**Supplementary Note: Sequential substitutions in a 65-residue minibinder against a universal stress protein**

The target is a universal stress protein from Anthocerotibacteraceae; the sequence shown may be one domain of it.

Target sequence: MFRKLLVPMDFSAAALEACRIATELAQSGGATLWLLKIIEPSQETLNLEPMMALGAQQMFHDLDEQLLDANHTRLDALAQTLRDQGIPVETTVARGHPQDLVCRLAEDQGVDLIVMGSRGLGAFKQLFLGSVSNYVLQHASCPVLITRAPGSEPLN

Starting binder sequence: EEEAKLIERYEIDGFEIEEYEIDGKIVIVPREKDDDEPPAYVVRKGVDEEDLKEILKALKALKAR

The two are predicted to dock like this:
């Protein structure tokens, strides 16, 4: 029986589908959902050093604070929708690399199941698990449910 | 080069379940009989049959909605 589910949330179609599946598990088993938005270093990299050197520090703090608030607001809005369905939901916005953070936070917080999306589950004959999924599978302290994105993979 | 070994194949609740071993890890691949692709992969680390049935129930319920 699962008690605490971790759902990494970048608001992609794959992440939203993973969230839907985790919601079904939480409703049937009474688990708590933990939505985790990760801000990668590359998402932060606007070079602001020249402006900081010019003493515009207060403006940068205000802008950075507004960007963090927007991430929290979007994640909280999703969480509230799920809470309205009777599901206990916790939210976290954290900075770091997704693969490392998912595994470390799951272990630190006693997560029972990681539910994450995949870019496609094509033929499984050779079991080509993408590098992200393979990293999580090797390092996670709990089971991992990898779900298919709902028809979102571009045709190449 | 890593090769998946099919360990077991069985059926639960309308899903065909295939278990593979990859690098000492058990990967469970559930697929509904009429689907060309599995809806998910479950990597076993403490997943017993009861937990697997909970996952399968959630996958089926989502499809029905």
């Amino acid at each position: 029986m699962f008690r605490k589910l971790l759902v990494p949330m970048d608001f992609s179609a794959a992440a939203l589908e993973a969230c839907r599946i985790a919601t079904e598990l939480a409703q049937s088993g009474g688990a708590t959902l933990w939505l985790l938005k990760i801000i990668e270093p590359s998402q932060e990299t606007l070079n602001l050093e020249p402006m900081m050197a010019l003493g515009a520090q207060q403006m940068f703090h205000d802008l950075d604070e507004q960007l963090l608030d927007a991430n929290h607001t979007r994640l909280d809005a999703l969480a509230q929708t799920l809470r309205d369905q009777g599901i206990p939901v916790e939210t976290t916005v954290a900075r770091g690399h997704p693969q490392d953070l998912v595994c470390r936070l799951a272990e630190d917080q006693g997560v029972d199941l990681i539910v994450m999306g995949s870019r496609g589950l094509g033929a499984f004959k050779q079991l080509f698990l993408g590098s992200v999924s393979n990293y999580v599978l090797q390092h996670a302290s709990c089971p991992v449910l990898i779900t298919r994105a709902p028809g979102s993979e571009p045709l190449n | 080069e890593e090769e998946a070994k099919l360990i077991e194949r069985y059926e639960i609740d309308g899903f065909e379940i295939e278990e593979y071993e990859i690098d000492g890890k058990i990967v469970i691949v559930p697929r509904e009989k009429d689907d060309d692709e599995p809806p998910a992969y479950v990597v076993r680390k403490g997943v017993d049959e009861e937990d697997l049935k909970e996952i399968l129930k959630a996958l089926k319920a989502l499809k029905a909605r």

Every structure described here is modelled, and every statement about binding is a computed prediction, not a measurement.

1. Candidate 1 carries two substitutions, K45S in a loop and A61S on the binder's helix. Together they make predicted binding no different, so the starting design remains the best design so far. The K45 side chain hydrogen-bonds to the backbone of the target's A140, and S45 has no lasting contact there. At the other site, A61 only grazes the target's E24, whereas S61 hydrogen-bonds to it. One polar contact goes and another arrives, which may be why the pair comes out even.

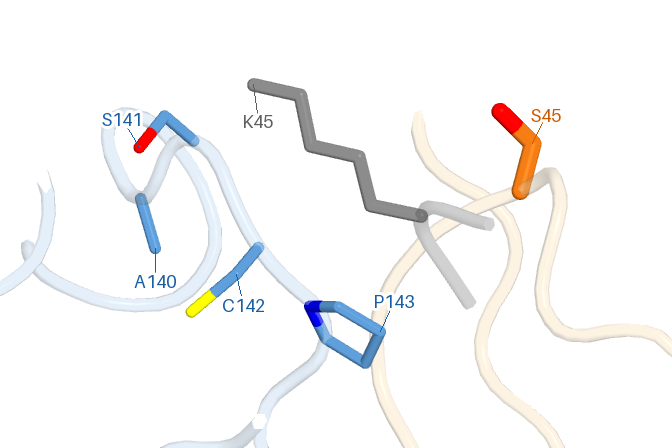
K45S, with the old binder side chain in gray, the new one in orange and the target's A140, S141, C142 and P143 in blue. These views use one predicted model apiece and draw its polar contacts as dashes; some don't hold up in repeat predictions, and the text doesn't count them.

2. Candidate 2 carries R65Q, at the binder's C-terminal end. Variant R65Q, scored against the target: no predicted change in affinity, and the starting design stays in place. R65 forms a salt bridge with the target's E24; Q65, which has no charge, makes only slight contact with R20 and E24. The target presents a positive and a negative residue side by side here, so a neutral polar side chain is plausibly tolerable.

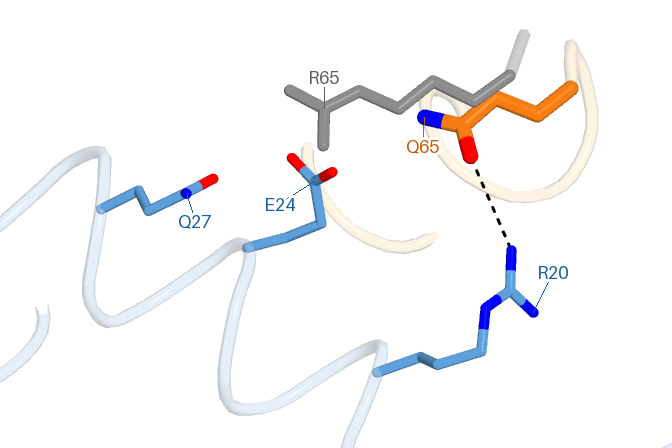
R65Q beside the target's R20, E24 and Q27.

3. Candidate 3 carries V43M, on strand 4 of the binder. Against the target, the V43M form is predicted to perform on a par with the best design so far, which is not replaced. Both side chains pack against the target's L137, and both residues keep their backbone pairing with V144. Methionine is larger than valine but also hydrophobic, which probably explains why the exchange is neutral.

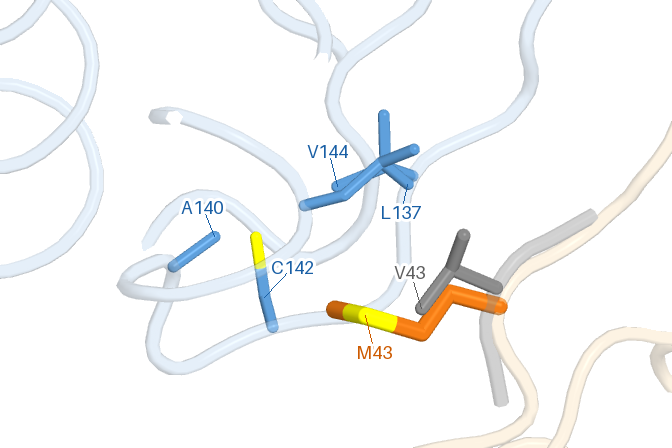
V43M beside the target's L137, A140, C142 and V144.

4. Candidate 4 carries Y41R on strand 4, together with A61S on the helix. Applied to the best design so far, the pair is predicted to disfavor binding, and it is set aside. Y41 packs on the target's L121, F124 and I146, and its side chain hydrogen-bonds to the backbone of L121. R41 keeps the backbone pairing with I146 but packs only on L127. The K45 hydrogen bond to A140 is also lost, while S61 gains one to E24. A charged side chain among hydrophobic residues is the likelier cause, though the pair does not isolate it.

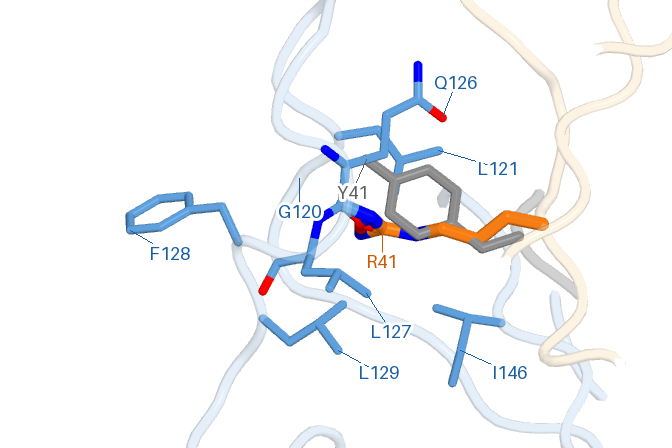
Y41R beside the target's G120, L121, Q126, L127, F128, L129 and I146.

5. Candidate 5 carries R44Q, in a loop, and L62V, on the helix. Grafting both onto the best design so far improves its predicted grip on the target, and the double variant becomes the new best. Neither R44 nor Q44 touches the target steadily. V62 packs on the same three target residues as L62: R20, I21 and E24. New contacts appear elsewhere, with A4 and I22 reaching F124 and Y41 reaching L127. The contacts at the two edited sites do not explain the gain, and it cannot be assigned to either substitution.

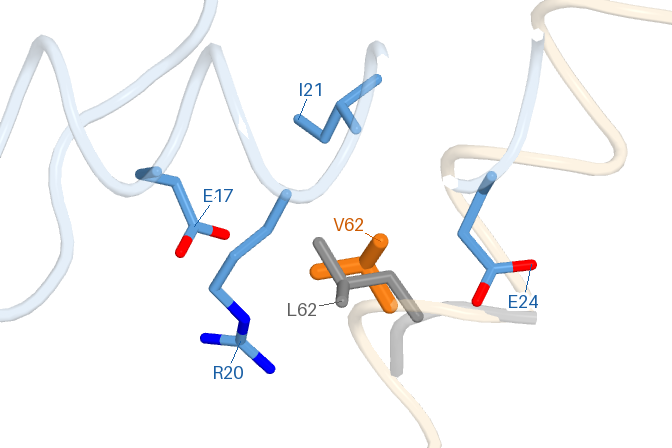
L62V beside the target's E17, R20, I21 and E24.

6. Candidate 6 carries E3D, in the loop at the binder's N-terminus. The substitution makes predicted binding no different, and candidate 5 remains the best design so far. Neither E3 nor D3 has a steady contact with the target. The two side chains carry the same negative charge and differ only in length, so a neutral result is unsurprising at a position that does little at the interface.

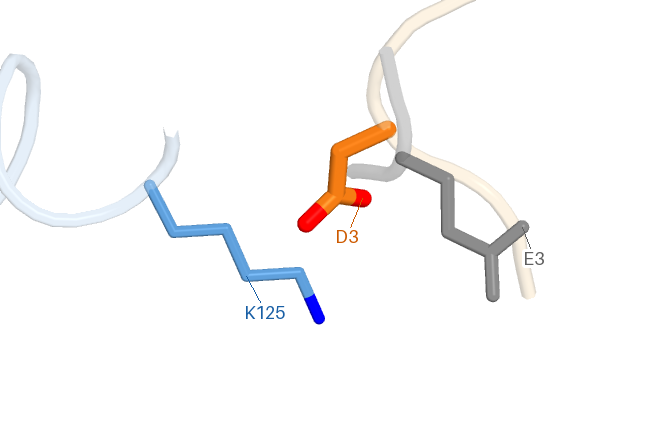
E3D beside the target's K125.

7. Candidate 7 carries K25L, on strand 3. Variant K25L, scored against the target: a predicted gain in affinity, and it becomes the best design so far. K25 packs on the target's L137 and Q138; L25 keeps both and adds F128. Nearby, the backbone of D23 now hydrogen-bonds to Q138, and the K45 side chain to the backbones of L137 and Q138. Replacing a charged side chain with a hydrophobic one probably suits the surface formed by F128 and L137.

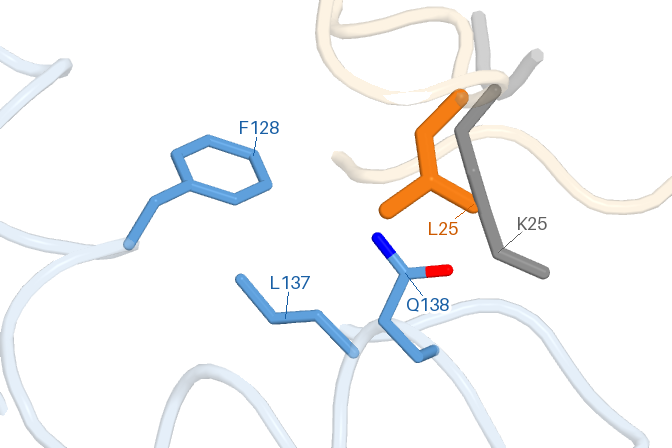
K25L beside the target's F128, L137 and Q138.

8. Candidate 8 carries V42A, on strand 4. Against the target, the V42A form is predicted to perform far worse than the best design so far, which is kept. V42 itself makes only light contact with the target's V144 and L145, and A42 gains a backbone pairing with I146. The losses lie at other positions: A4 no longer packs on F124, and Y41 gives up both its packing on L121 and its hydrogen bond to that residue's backbone. The smaller side chain may support the strand less well, but the direct contacts of residue 42 do not account for so large a drop.

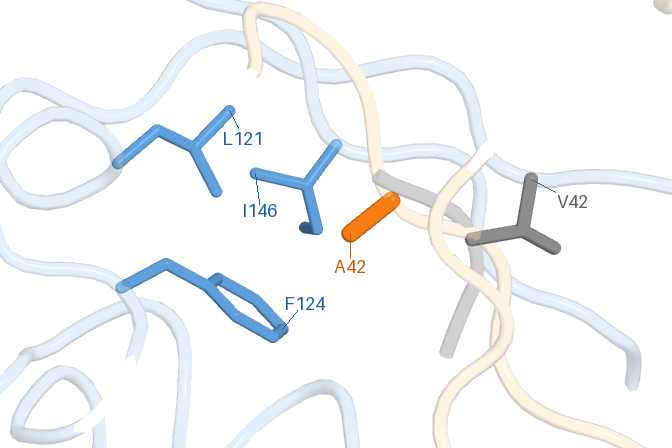
V42A beside the target's L121, F124 and I146, with the old binder laid onto the new pose.

9. Candidate 9 carries A4W, in the N-terminal loop, and D51W, on the helix. Applied to the best design so far, the two are predicted to disfavor binding, and candidate 7 stays in place. W4 packs on the target's F124, as A4 does, and adds F128. D51 packs on F2 and its side chain hydrogen-bonds to the backbone of M1; W51 packs on M1, F2 and P143 without that bond. Y20 also loses F124, and Y41 its bond to L121. More aromatic surface evidently does not make up for these losses, though the two substitutions cannot be separated.

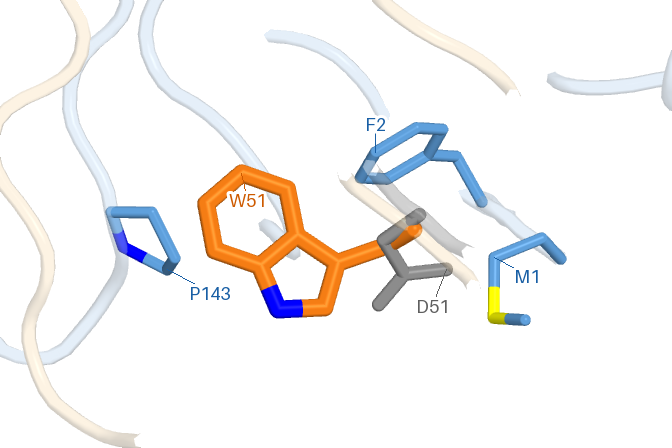
D51W beside the target's M1, F2 and P143.

10. Candidate 10 carries V43M, on strand 4, and D51E, on the helix. Grafting the pair onto the best design so far loosens its predicted grip on the target, so it is not adopted. M43 keeps L137 and the pairing with V144, and adds packing on L129 and I146. E51 still packs on F2 but loses the hydrogen bond to the backbone of M1. Bonds made by D23, Y41 and K45 disappear as well. V43M alone is neutral in the starting design, so the longer acid at position 51 may be the problem, but this pair does not prove it.

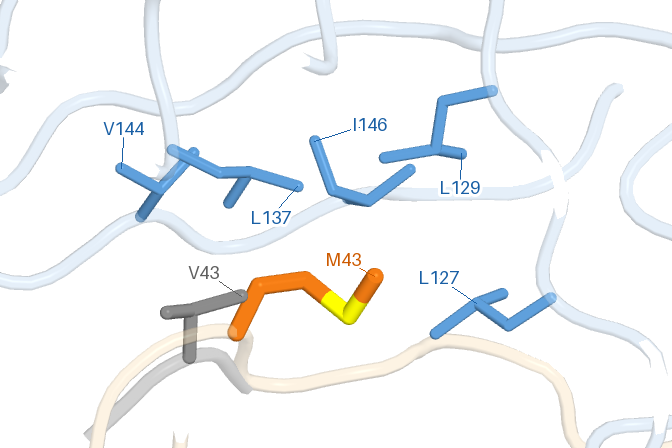
V43M beside the target's L127, L129, L137, V144 and I146.

11. Candidate 11 carries I22W, on strand 2, and Y41I, on strand 4. The pair makes predicted binding no different, and candidate 7 is still the best design so far. I22 packs on the target's F128, while W22 packs on L137 instead. Y41 packs on L121, F124 and L127 and hydrogen-bonds to the backbones of L121 and F124; I41 packs only on I146, with its backbone pairing there intact. E37 picks up contacts with L121, G122 and R148. Both new side chains are hydrophobic, which may be why this surface accepts them.

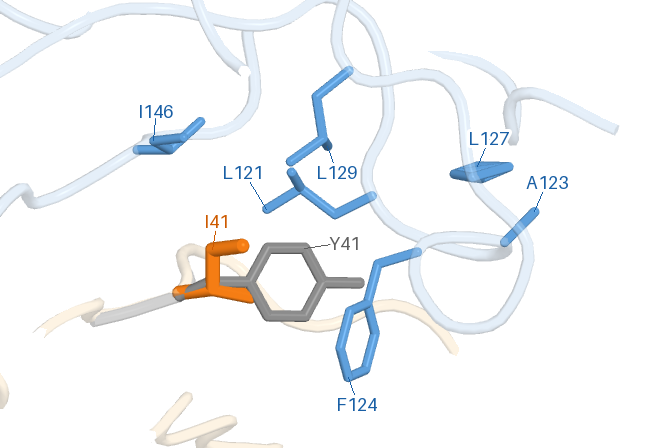
Y41I beside the target's L121, A123, F124, L127, L129 and I146.

12. Candidate 12 carries D23R, in the loop before strand 3, and R65Q, at the C-terminal end. The double variant, scored against the target: a predicted gain in affinity, and it becomes the best design so far. D23 offers only a backbone hydrogen bond to the target's Q138; R23 packs on F128 and hydrogen-bonds to N134. Q65 replaces the salt bridge to E24 with hydrogen bonds to R20 and E24. Because R65Q alone is neutral in the starting design, D23R is the likelier contributor, with its longer side chain reaching more of the target, but it is not tested alone.

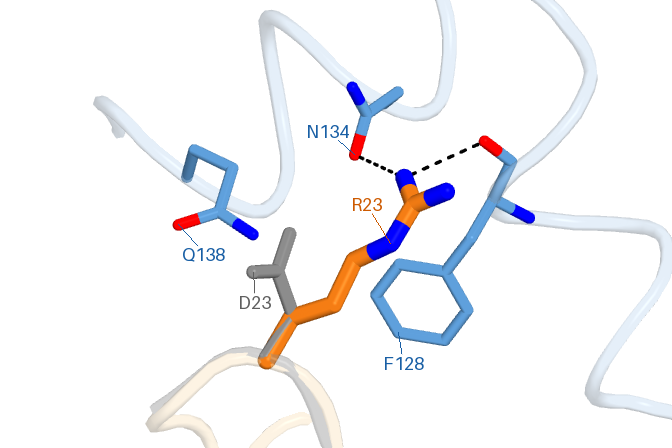
D23R beside the target's F128, N134 and Q138.

13. Candidate 13 carries I22V, on strand 2, and V42T, on strand 4. Against the target, this form is predicted to perform far worse than the best design so far, and candidate 12 is retained. I22 packs on the target's F124 and F128; V22 holds neither steadily. T42 packs on L127 and pairs with the backbone of I146. A4 and Y20 lose F124, and R23 loses F128. A shorter side chain at 22 and a more polar one at 42 could each contribute, and the pair leaves their shares unknown.

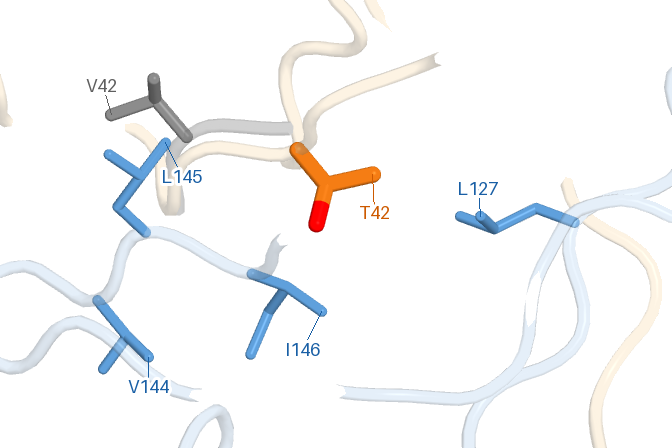
V42T beside the target's L127, V144, L145 and I146.

14. Candidate 14 carries I22W, on strand 2, and V43A, on strand 4. Applied to the best design so far, the pair is predicted to disfavor binding, and candidate 12 stands. W22 keeps F124 and gains L137 and Q138, but loses F128. A43 still packs on L137 and pairs with V144. R23 and L25 both lose their packing on F128. The bulky tryptophan may be displacing its neighbors from that phenylalanine, although the smaller residue at 43 could also matter.

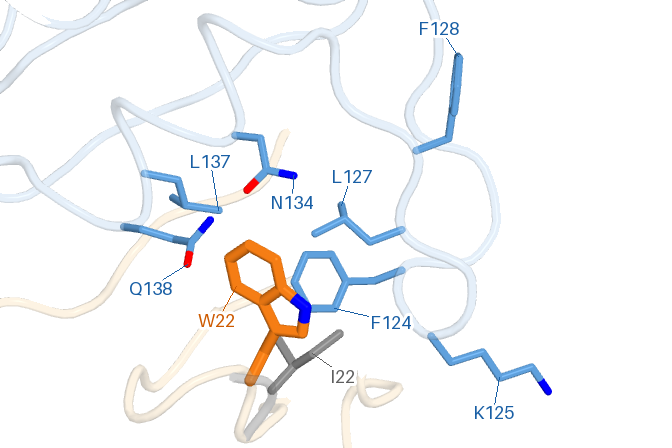
I22W beside the target's F124, K125, L127, F128, N134, L137 and Q138.

15. Candidate 15 carries V43A alone. Grafting it onto the best design so far loosens the predicted grip on the target, and candidate 12 is kept. V43 packs on the target's L137; A43 does not, though its backbone pairing with V144 survives. L25 also loses F128, A58 loses E24, and Q65 loses its bond to R20. The most direct reading is that alanine is too small to fill the space beside L137.

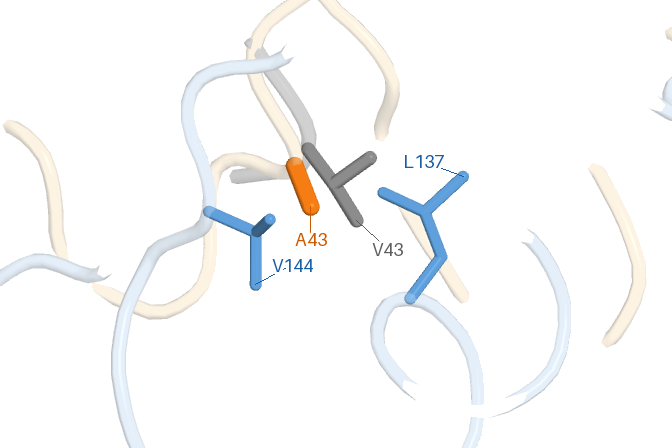
V43A beside the target's L137 and V144.

16. Candidate 16 carries I22W, on strand 2, and L59V, on the helix. Together they make predicted binding weaker, and the best design so far is unchanged. W22 keeps F124 but not F128, and R23 and L25 again lose F128. V59 packs on the target's I21, just as L59 does. The visible losses therefore cluster around residue 22, which points to the tryptophan without excluding a cost from the smaller side chain at 59.

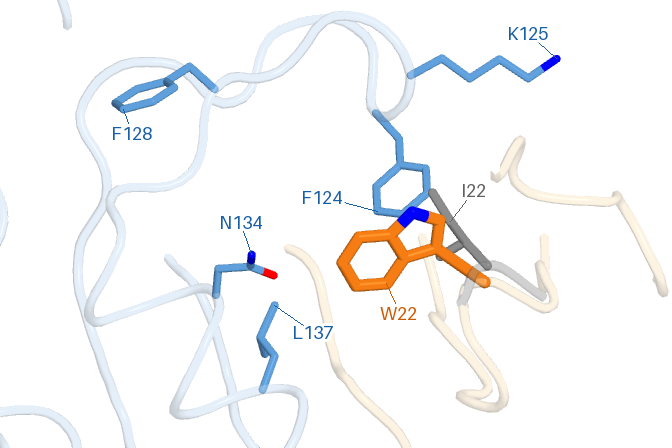
I22W beside the target's F124, K125, F128, N134 and L137.

The overall best is candidate 12, which differs from the starting design by D23R, K25L, R44Q, L62V and R65Q. It is predicted to bind far better than the start, and its modelled interface is confident.

Final binder sequence: EEEAKLIERYEIDGFEIEEYEIRGLIVIVPREKDDDEPPAYVVQKGVDEEDLKEILKALKAVKAQ

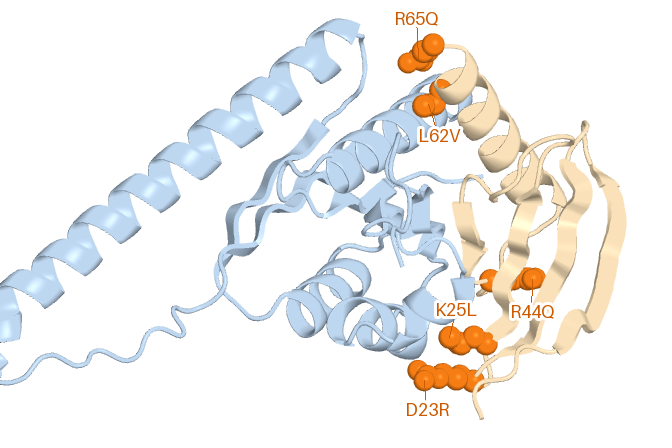
The whole final complex, with the target in pale blue, the binder in pale orange and the side chains that differ from the start as orange spheres.

**What this target wants from a binder**

The predictions favor a hydrophobic surface against the target's F124, L127, F128 and L137. Position 25 carries the clearest lesson: leucine is preferred to lysine. Position 43 needs a side chain with some bulk, since alanine alone is unfavorable while methionine alone is neutral. Position 41 accepts tyrosine, and isoleucine in a neutral pair; arginine appears only in a losing pair and is best avoided. At position 22, isoleucine is the safest choice. Valine falls in a losing pair, and tryptophan in one neutral pair and two losing ones.

Position 42 touches the target only lightly, yet valine should stay: alanine is strongly unfavorable, and threonine belongs to a strongly unfavorable pair. At position 51, aspartate bonds to the backbone of M1, and both replacements, tryptophan and glutamate, lose that bond in losing pairs.

Around the target's N134 and F128, a long side chain that can both pack and hydrogen-bond, such as arginine at position 23, looks favorable, though it is tested only alongside R65Q. Near R20 and E24, position 65 accepts either arginine or glutamine, and position 62 accepts valine in a winning pair. Positions 3 and 44 make no steady contact, so they offer little direct purchase on the target. The pairing of strand 4 with V144 and I146, and the salt bridge from E37 to R148, recur in the final model; E37 is never varied, so its importance remains untested.